The target is a START-like domain-containing protein from Flavobacteriales: MAKTKVHFEYPMHCQSEILYEYLASAEGLAEWFAEEVVEKGDDFYFSWNGGEPEKATMIRYKPESFVRYRWEVDEGTKNFFEMTIVIDEITNDLSLNITDFADEGDEEEVKQYWDNLIENLQIKLGAA

The starting design is an 87-residue minibinder: SFVEEVLRLVREKLNADSLEQVVKYAQRGRRGSPHGKWYEQQFVRVATELYRRRYGSRFEEAKGSNGYLSDEVVEELLREAEEYVRQ

Predicted structure:
Amino acid sequence: MAKTKVHFEYPMHCQSEILYEYLASAEGLAEWFAEEVVEKGDDFYFSWNGGEPEKATMIRYKPESFVRYRWEVDEGTKNFFEMTIVIDEITNDLSLNITDFADEGDEEEVKQYWDNLIENLQIKLGAA
Amino acid sequence: SFVEEVLRLVREKLNADSLEQVVKYAQRGRRGSPHGKWYEQQFVRVATELYRRRYGSRFEEAKGSNGYLSDEVVEELLREAEEYVRQ
């Protein structure tokens, strides 16, 4: 099934250094993205409810700016998900831009997936 | 029914559009879809908590090694959920 690139933008109320740690480290990702995260080099293993881990590889990154992951099921394709920190040059507002790939016809469901995850992230960052 | 209540709680928790969406994505998670894993995990969490409250004395036989409902029970519940939303 063909995949379509999707983009979402979320306002964030935190500093970019802090946000990057939540995007690029096992400890940070475990706060909002998955229940358990184990990092082995550039490979990240995500698990939920003690189930079998799902592997993604951090294939590209720039500290405090962005991180790009590719799921193991997407290996050999051009598909990835990317989280990019953007600071508005005029207002200094910080946002998190998500690029992902959705199966054709599932774009709304993938948006709901990210809306839920980012809500968790925003709560964790606000509670800090 | 038990499965209907689980679905309604998951839909509310995730702000999903429908019970069918919850089932669809939870089943995709069980088949290895990364986006589906989140829905599957929320289904398992809600189902485990509700099962413990409602059927407490039977929970020990229904749980797996990780403290959540066993894979067999989850599979049966998702099959029941799939049937429920199809009607």
């Amino acid at each position: 099934m063909a995949k379509t690139k999707v983009h979402f933008e979320y306002p964030m109320h935190c500093q970019s250094e802090i946000l990057y740690e939540y995007l690029a480290s096992a400890e940070g990702l475990a706060e909002w993205f998955a229940e358990e995260v184990v990092e082995k080099g550039d490979d990240f293993y995500f698990s939920w409810n003690g189930g079998e881990p799902e592997k993604a590889t951090m294939i590209r990154y720039k500290p405090e700016s962005f991180v790009r992951y590719r799921w193991e099921v997407d290996e050999g394709t051009k598909n990835f998900f990317e989280m990019t920190i953007v600071i508005d040059e005029i207002t200094n507002d910080l946002s998190l831009n998500i690029t992902d790939f959705a199966d054709e016809g599932d774009e709304e469901e993938v948006k709901q997936y990210w809306d839920n995850l980012i809500e968790n992230l925003q709560i964790k960052l606000g509670a800090a | 029914s038990f499965v209907e209540e689980v679905l309604r709680l998951v839909r509310e928790k995730l702000n999903a559009d429908s019970l069918e969406q919850v089932v669809k994505y939870a089943q995709r998670g069980r088949r290895g879809s990364p986006h589906g894993k989140w829905y599957e995990q929320q289904f398992v969490r809600v189902a485990t908590e509700l099962y413990r409250r409602r059927y407490g004395s039977r929970f020990e036989e229904a749980k797996g090694s990780n403290g959540y409902l066993s894979d067999e029970v989850v599979e049966e519940l998702l099959r029941e959920a799939e049937e429920y939303v199809r009607q």

The site combines an acidic stretch of the target (Asp106, Glu108, Glu109) with aromatic and aliphatic side chains (Trp48, Trp71, Val73, Tyr113, Leu117). The binder's second helix faces the acids, while its third lies against the more hydrophobic surface. Every structure and outcome here is computed, and none is measured.

We begin with p.His35Asn/p.Arg45Pro, both in the binder's third helix. His35 hydrogen-bonds to target Asp100 and rests against Val110 and Tyr113, while Arg45 forms a salt bridge with target Glu35. The predicted outcome for engagement is a large loss. No reliable bound arrangement emerges. Proline may disrupt the helix and asparagine may underfill the histidine's space, but their effects cannot be separated.

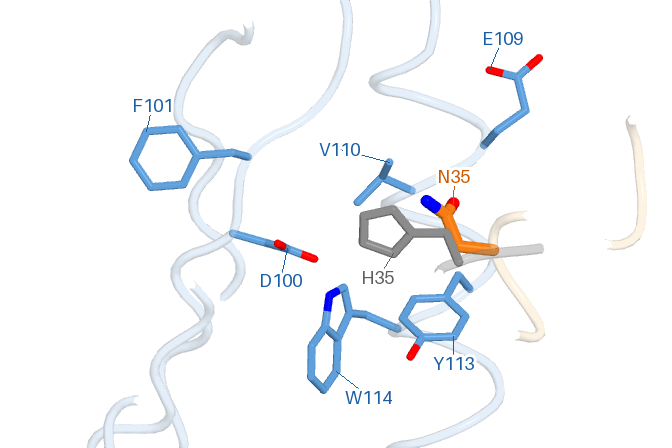
Binder p.His35Asn, with the old side chain in gray, the new in orange, and target residues including Asp100, Val110 and Tyr113 in blue. Here and below, any dashes link polar atoms that lie close in one sampled model; the text follows the consensus of the predictions, so the two can differ.

Next, p.Tyr39Ile changes a third-helix residue that only grazes target Glu109, Gln112 and Tyr113. This candidate is predicted to be a worse binder than the start. It cannot be placed with confidence, perhaps because beta-branched isoleucine lacks tyrosine's reach.

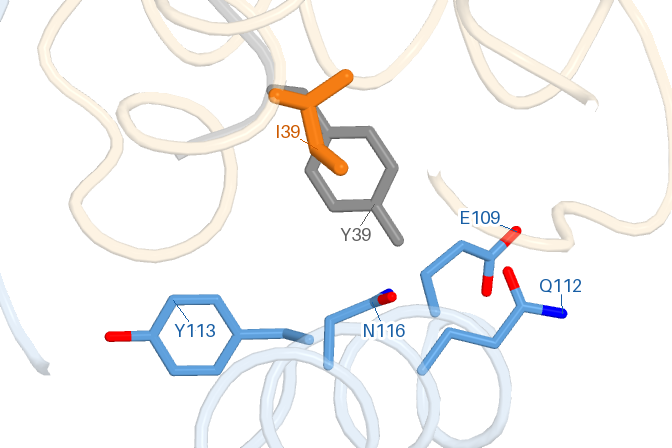
Binder p.Tyr39Ile beside target Glu109, Gln112, Tyr113 and Asn116.

The candidate p.His35Trp/p.Tyr39Ile combines that substitution with a larger ring in place of the histidine facing target Asp100, Val110 and Tyr113. The pair is expected to make the binder far looser. Its placement is again uncertain, and tryptophan may add crowding to the cost of losing tyrosine.

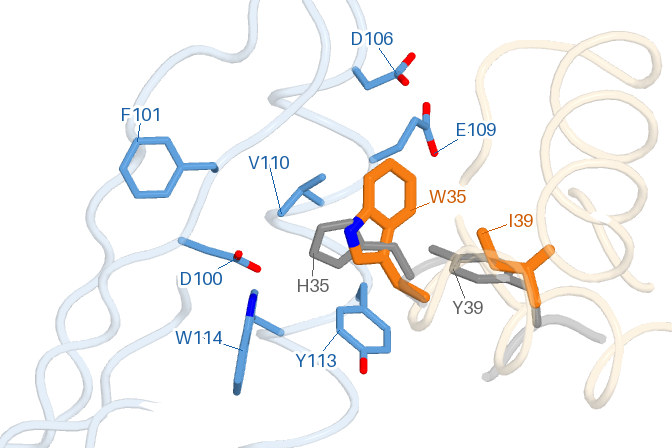
Binder p.His35Trp/p.Tyr39Ile near target Asp100, Glu109, Val110 and Tyr113.

With p.Gln41Ser, a third-helix glutamine lying against target Trp48 and Asn49 becomes much shorter. The modelled interaction gains greatly in strength, making this the best design so far. Ser41 still touches Trp48 and makes a backbone hydrogen bond with Asn49, while binder Tyr39 gains packing and a hydrogen bond with target Gln112. A smaller side chain may let the helix settle closer.

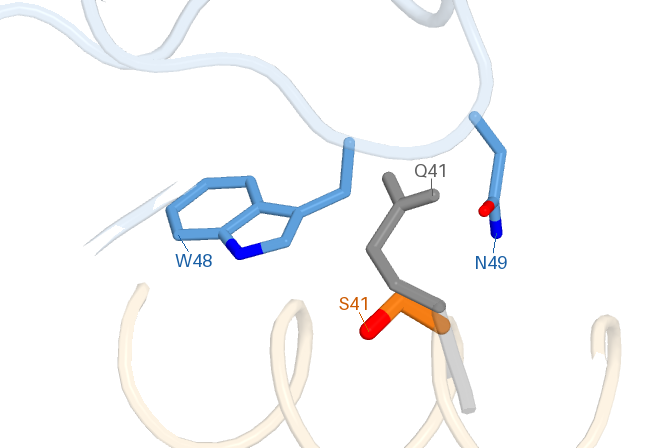
Binder p.Gln41Ser beside target Trp48 and Asn49.

Building on Ser41, p.Trp38Val replaces the third-helix ring that lies across target Tyr113, Asn116 and Leu117. The computed result is a large loss of engagement. No convincing complex forms, plausibly because valine covers too little of this largely hydrophobic patch.

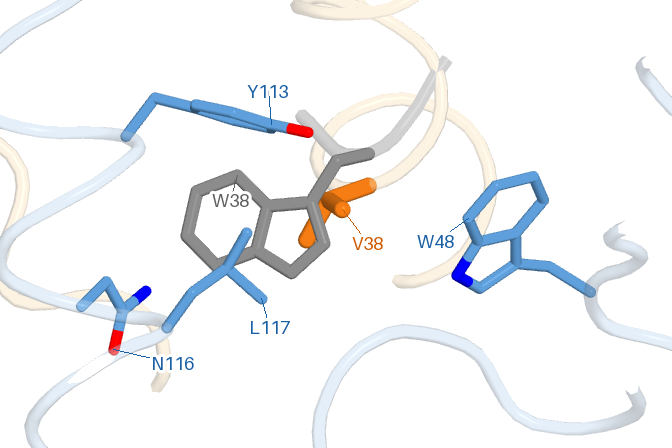
Binder p.Trp38Val among target Trp48, Tyr113, Asn116 and Leu117.

In p.Gly32Pro/p.His35Tyr, the original loop glycine brushes target Glu54 and Val73, and the histidine bonds to target Asp100. This candidate is predicted to bind about as well as the best design so far and is not kept. Pro32 makes no lasting contact, but Tyr35 preserves the hydrogen bond and the packing against target Val110 and Tyr113, suggesting that another polar ring can serve. Contacts gained along the third helix may offset those lost along the second.

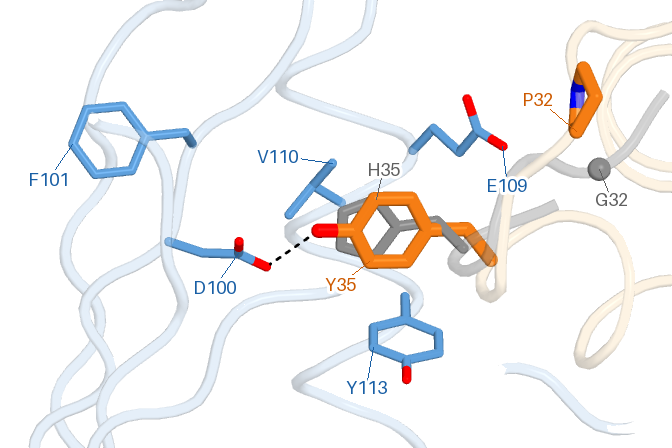
Binder p.Gly32Pro/p.His35Tyr, with target Asp100, Val110 and Tyr113.

The pair p.Pro34Phe/p.Tyr68His alters a third-helix proline nestled against target Trp71 and Val73, and a loop tyrosine touching target Asn49. Together they are expected to loosen binding greatly. The binder has no dependable position on the target. Phenylalanine may be too bulky, though the loop change could also contribute.

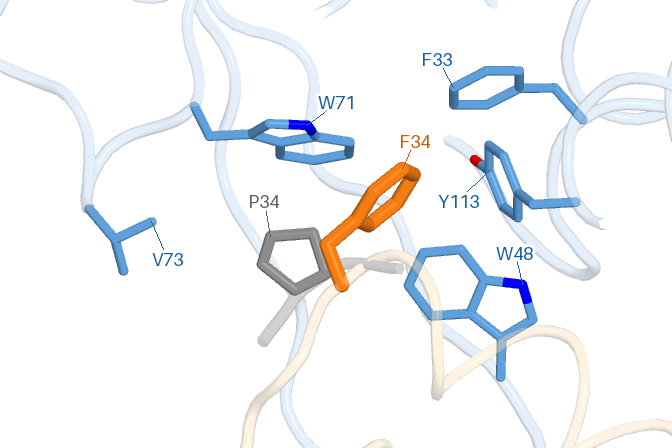
Binder p.Pro34Phe near target Phe33, Trp48, Trp71 and Val73.

With p.Asp17Lys/p.Arg28Lys, we move to the acidic stretch. The binder's loop Asp17 sits near the like-charged target Glu108, and its second-helix Arg28 pairs with target Asp103 and Asp106. The predicted interaction gains strength, and both substitutions carry forward. Lys17 forms a salt bridge with Glu108, Lys28 keeps the arginine's partners, and binder Leu14 adds contacts with target Gln112 and Asn116. Turning repulsion into attraction is a plausible explanation, although neither substitution is tested alone.

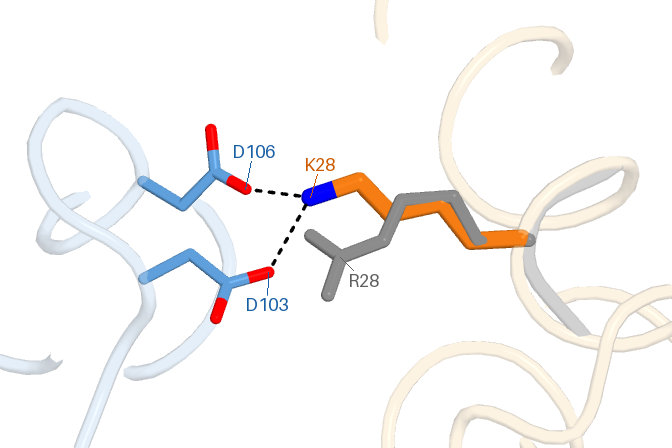
Binder p.Arg28Lys beside target Asp103 and Asp106.

Back in the third helix, p.Tyr39Ser/p.Arg45Lys replaces a tyrosine bonded to the backbone of target Glu109 and an arginine paired with target Glu35. The predicted effect on engagement is a large loss. Lys45 retains the salt bridge and touches target Asn49, whereas Ser39 has no stable contact. That points tentatively to the missing tyrosine.

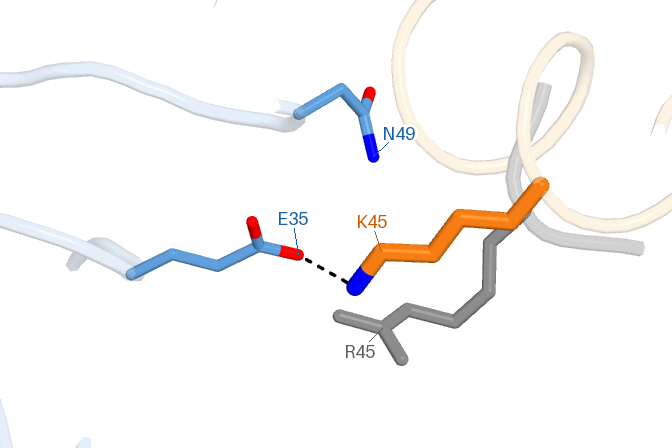
Binder p.Arg45Lys beside target Glu35 and Asn49.

The candidate p.Lys24His/p.Arg45Met exchanges second-helix Lys24, which pairs with target Asp106, and Arg45, the partner of target Glu35. It is modelled as about as good a binder as the best design so far, which stays in place. His24 only skims Asp106, and Met45 skims target Glu35 and Asn49. These salt bridges may contribute little, as is common when water competes for the charges.

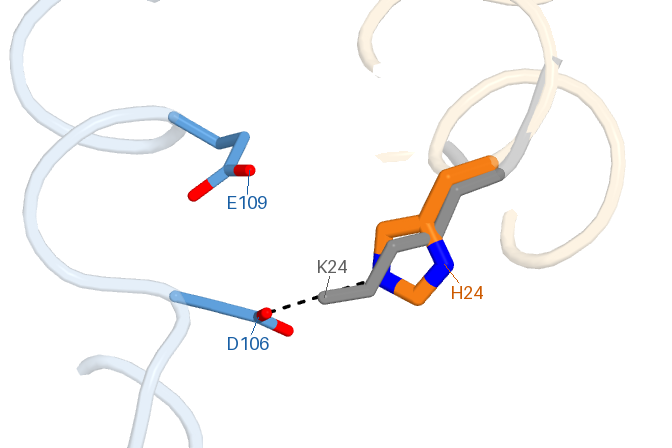
Binder p.Lys24His near target Asp106 and Glu109.

In the first helix, p.Leu14Asp replaces a leucine that makes backbone hydrogen bonds with target Gln112 and Asn116 and leans against the latter. The substitution is predicted to make the binder much looser. Asp14 keeps only the backbone bond with Asn116, and binder Asn15 loses its bond with Gln112. Leucine's packing may hold this segment in position.

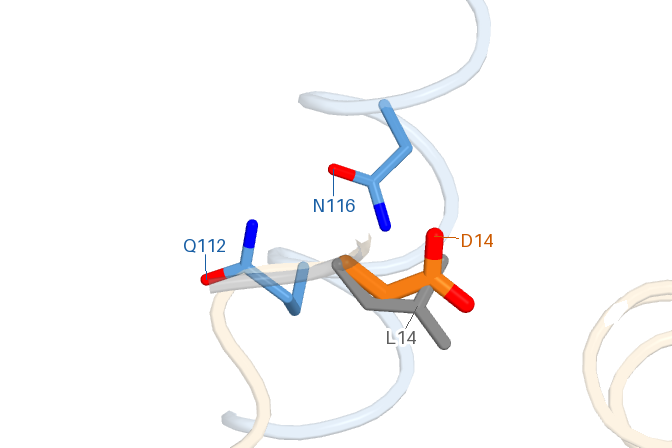
Binder p.Leu14Asp beside target Gln112 and Asn116.

With p.Lys37Trp, a large ring replaces the third-helix lysine lying along target Trp48 and Glu54. The computed interaction loses much of its strength. Trp37 keeps both neighbours and reaches target Trp71, but binder Leu14 loses contacts and binder Lys17 parts from target Glu108. The added bulk may shift the binder at the expense of distant contacts.

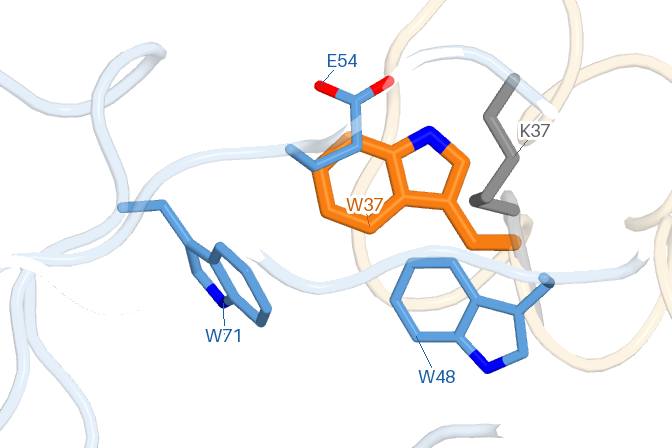
Binder p.Lys37Trp among target Trp48, Glu54 and Trp71.

The substitution p.Leu14Ala revisits the leucine facing target Gln112 and Asn116, this time without adding charge. The predicted outcome is a loss of engagement. The same contacts disappear as with aspartate, suggesting that leucine's bulk matters and that aspartate's charge carries an extra cost.

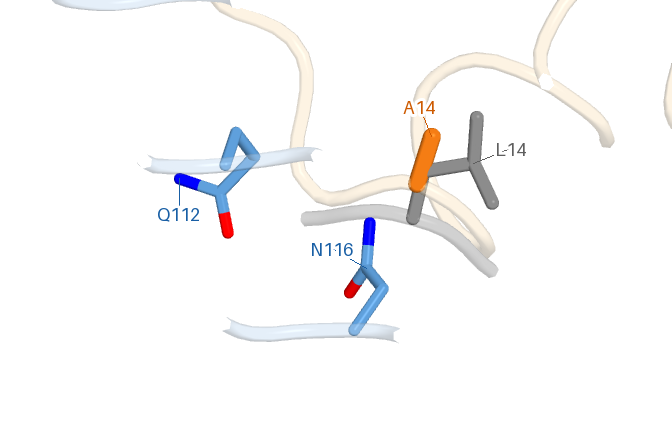
Binder p.Leu14Ala beside target Gln112 and Asn116.

Two binder loops change in p.Ala16Leu/p.Asn66Ser. Ala16 scarcely reaches target Gln112, and Asn66 hydrogen-bonds to the backbone of target Asn49. This candidate is predicted to be a far better binder and becomes the best design so far. Leu16 rests against Gln112, and Ser66 preserves the backbone bond. Binder Gln21 shifts from target Glu109 to Glu108 and binder Lys28 engages Glu109, while binder Asn15 and Lys24 give up their bonds. Fuller packing may reseat the binder, but the credit belongs to the pair.

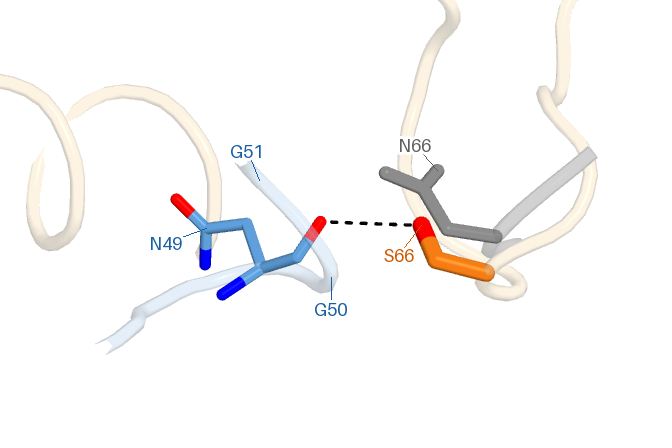
Binder p.Asn66Ser beside target Asn49, Gly50 and Gly51.

Next comes p.Lys13His/p.Tyr39Thr. First-helix Lys13 lightly touches target Asn116, while Tyr39 lies against target Glu109 and Tyr113 and bonds to their backbones. The pair is expected to make binding far looser. Neither new residue holds a contact, and binder Leu14 and Trp38 also lose interactions. As with isoleucine and serine, a short side chain at position 39 seems unable to replace tyrosine, though His13 may share the cost.

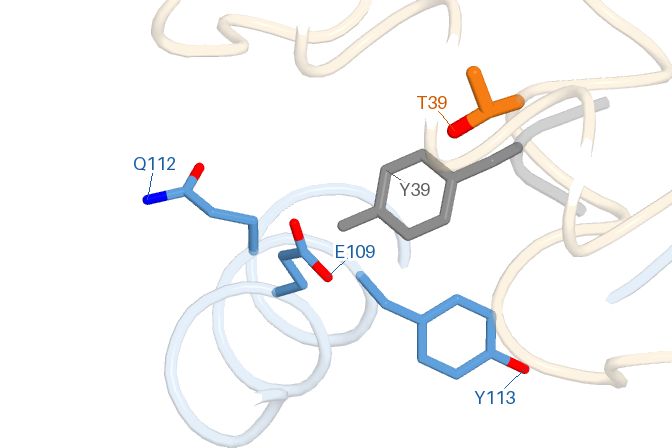
Binder p.Tyr39Thr near target Glu109, Gln112 and Tyr113.

The candidate p.Tyr25Leu/p.Tyr68Ile swaps two rings for aliphatic chains. Second-helix Tyr25 touches target Glu109, and loop Tyr68 bonds to target Glu35 while resting on Asn49. The modelled interaction weakens greatly. Both replacements keep their packing partners, but the Glu35 hydrogen bond disappears, and binder Leu14 and Leu16 lose contacts even as the second helix gains polar ones. Either ring may help orient the binder.

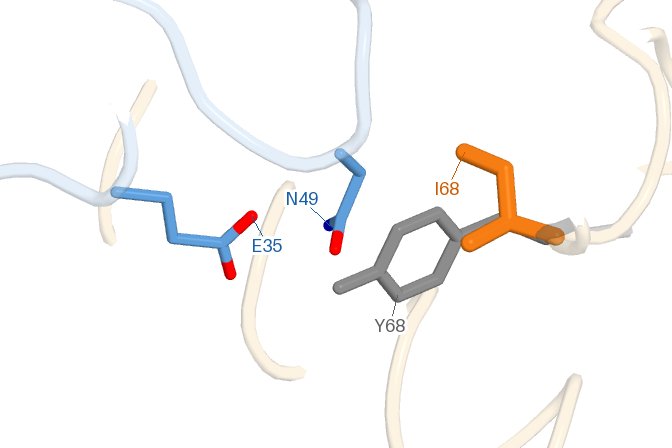
Binder p.Tyr68Ile beside target Glu35 and Asn49.

In p.Val3Ile/p.Arg45Leu, the original first-helix valine has no regular target contact, and the arginine pairs with target Glu35. Predicted engagement is essentially unchanged, and the substitutions are not kept. Ile3 stays off the interface, Leu45 grazes target Asn49, and binder Ser41 regains a backbone bond with Asn49. The salt bridge again appears dispensable.

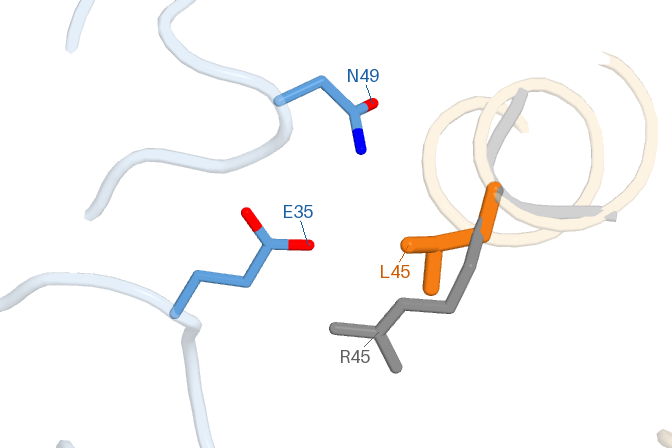
Binder p.Arg45Leu beside target Glu35 and Asn49.

The best design overall carries p.Ala16Leu/p.Asp17Lys/p.Arg28Lys/p.Gln41Ser/p.Asn66Ser: SFVEEVLRLVREKLNLKSLEQVVKYAQKGRRGSPHGKWYESQFVRVATELYRRRYGSRFEEAKGSSGYLSDEVVEELLREAEEYVRQ

Its interface is modelled with confidence, and it is predicted to bind far better than the start.

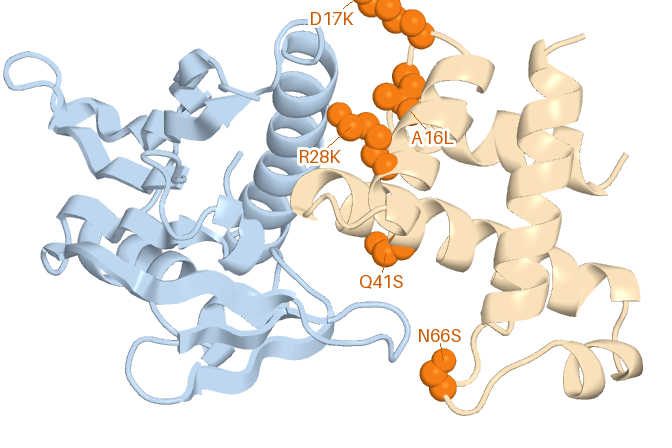
The whole final complex, with the target in pale blue, the binder in pale orange and the side chains that differ from the start as orange spheres.

Against this target, the predictions favor a third helix that presents Trp38 to target Tyr113 and Leu117, Tyr39 to the backbone of target Glu109 and Tyr113, and histidine or tyrosine at position 35 to target Asp100. A small serine suits binder position 41, beside target Trp48, and leucine suits position 14, against target Asn116.

On the evidence of paired substitutions, they also favor binder Leu16 against target Gln112, lysines at 17 and 28 facing the acidic stretch, and Ser66 bonding to target Asn49, with binder Tyr25, Pro34 and Tyr68 retained. Binder positions 24 and 45 seem not to need their charges. The predictions argue against shrinking binder positions 14, 38 or 39, placing tryptophan at 37 and, less certainly, introducing tryptophan at 35, proline at 45 or an acid opposite target Glu108.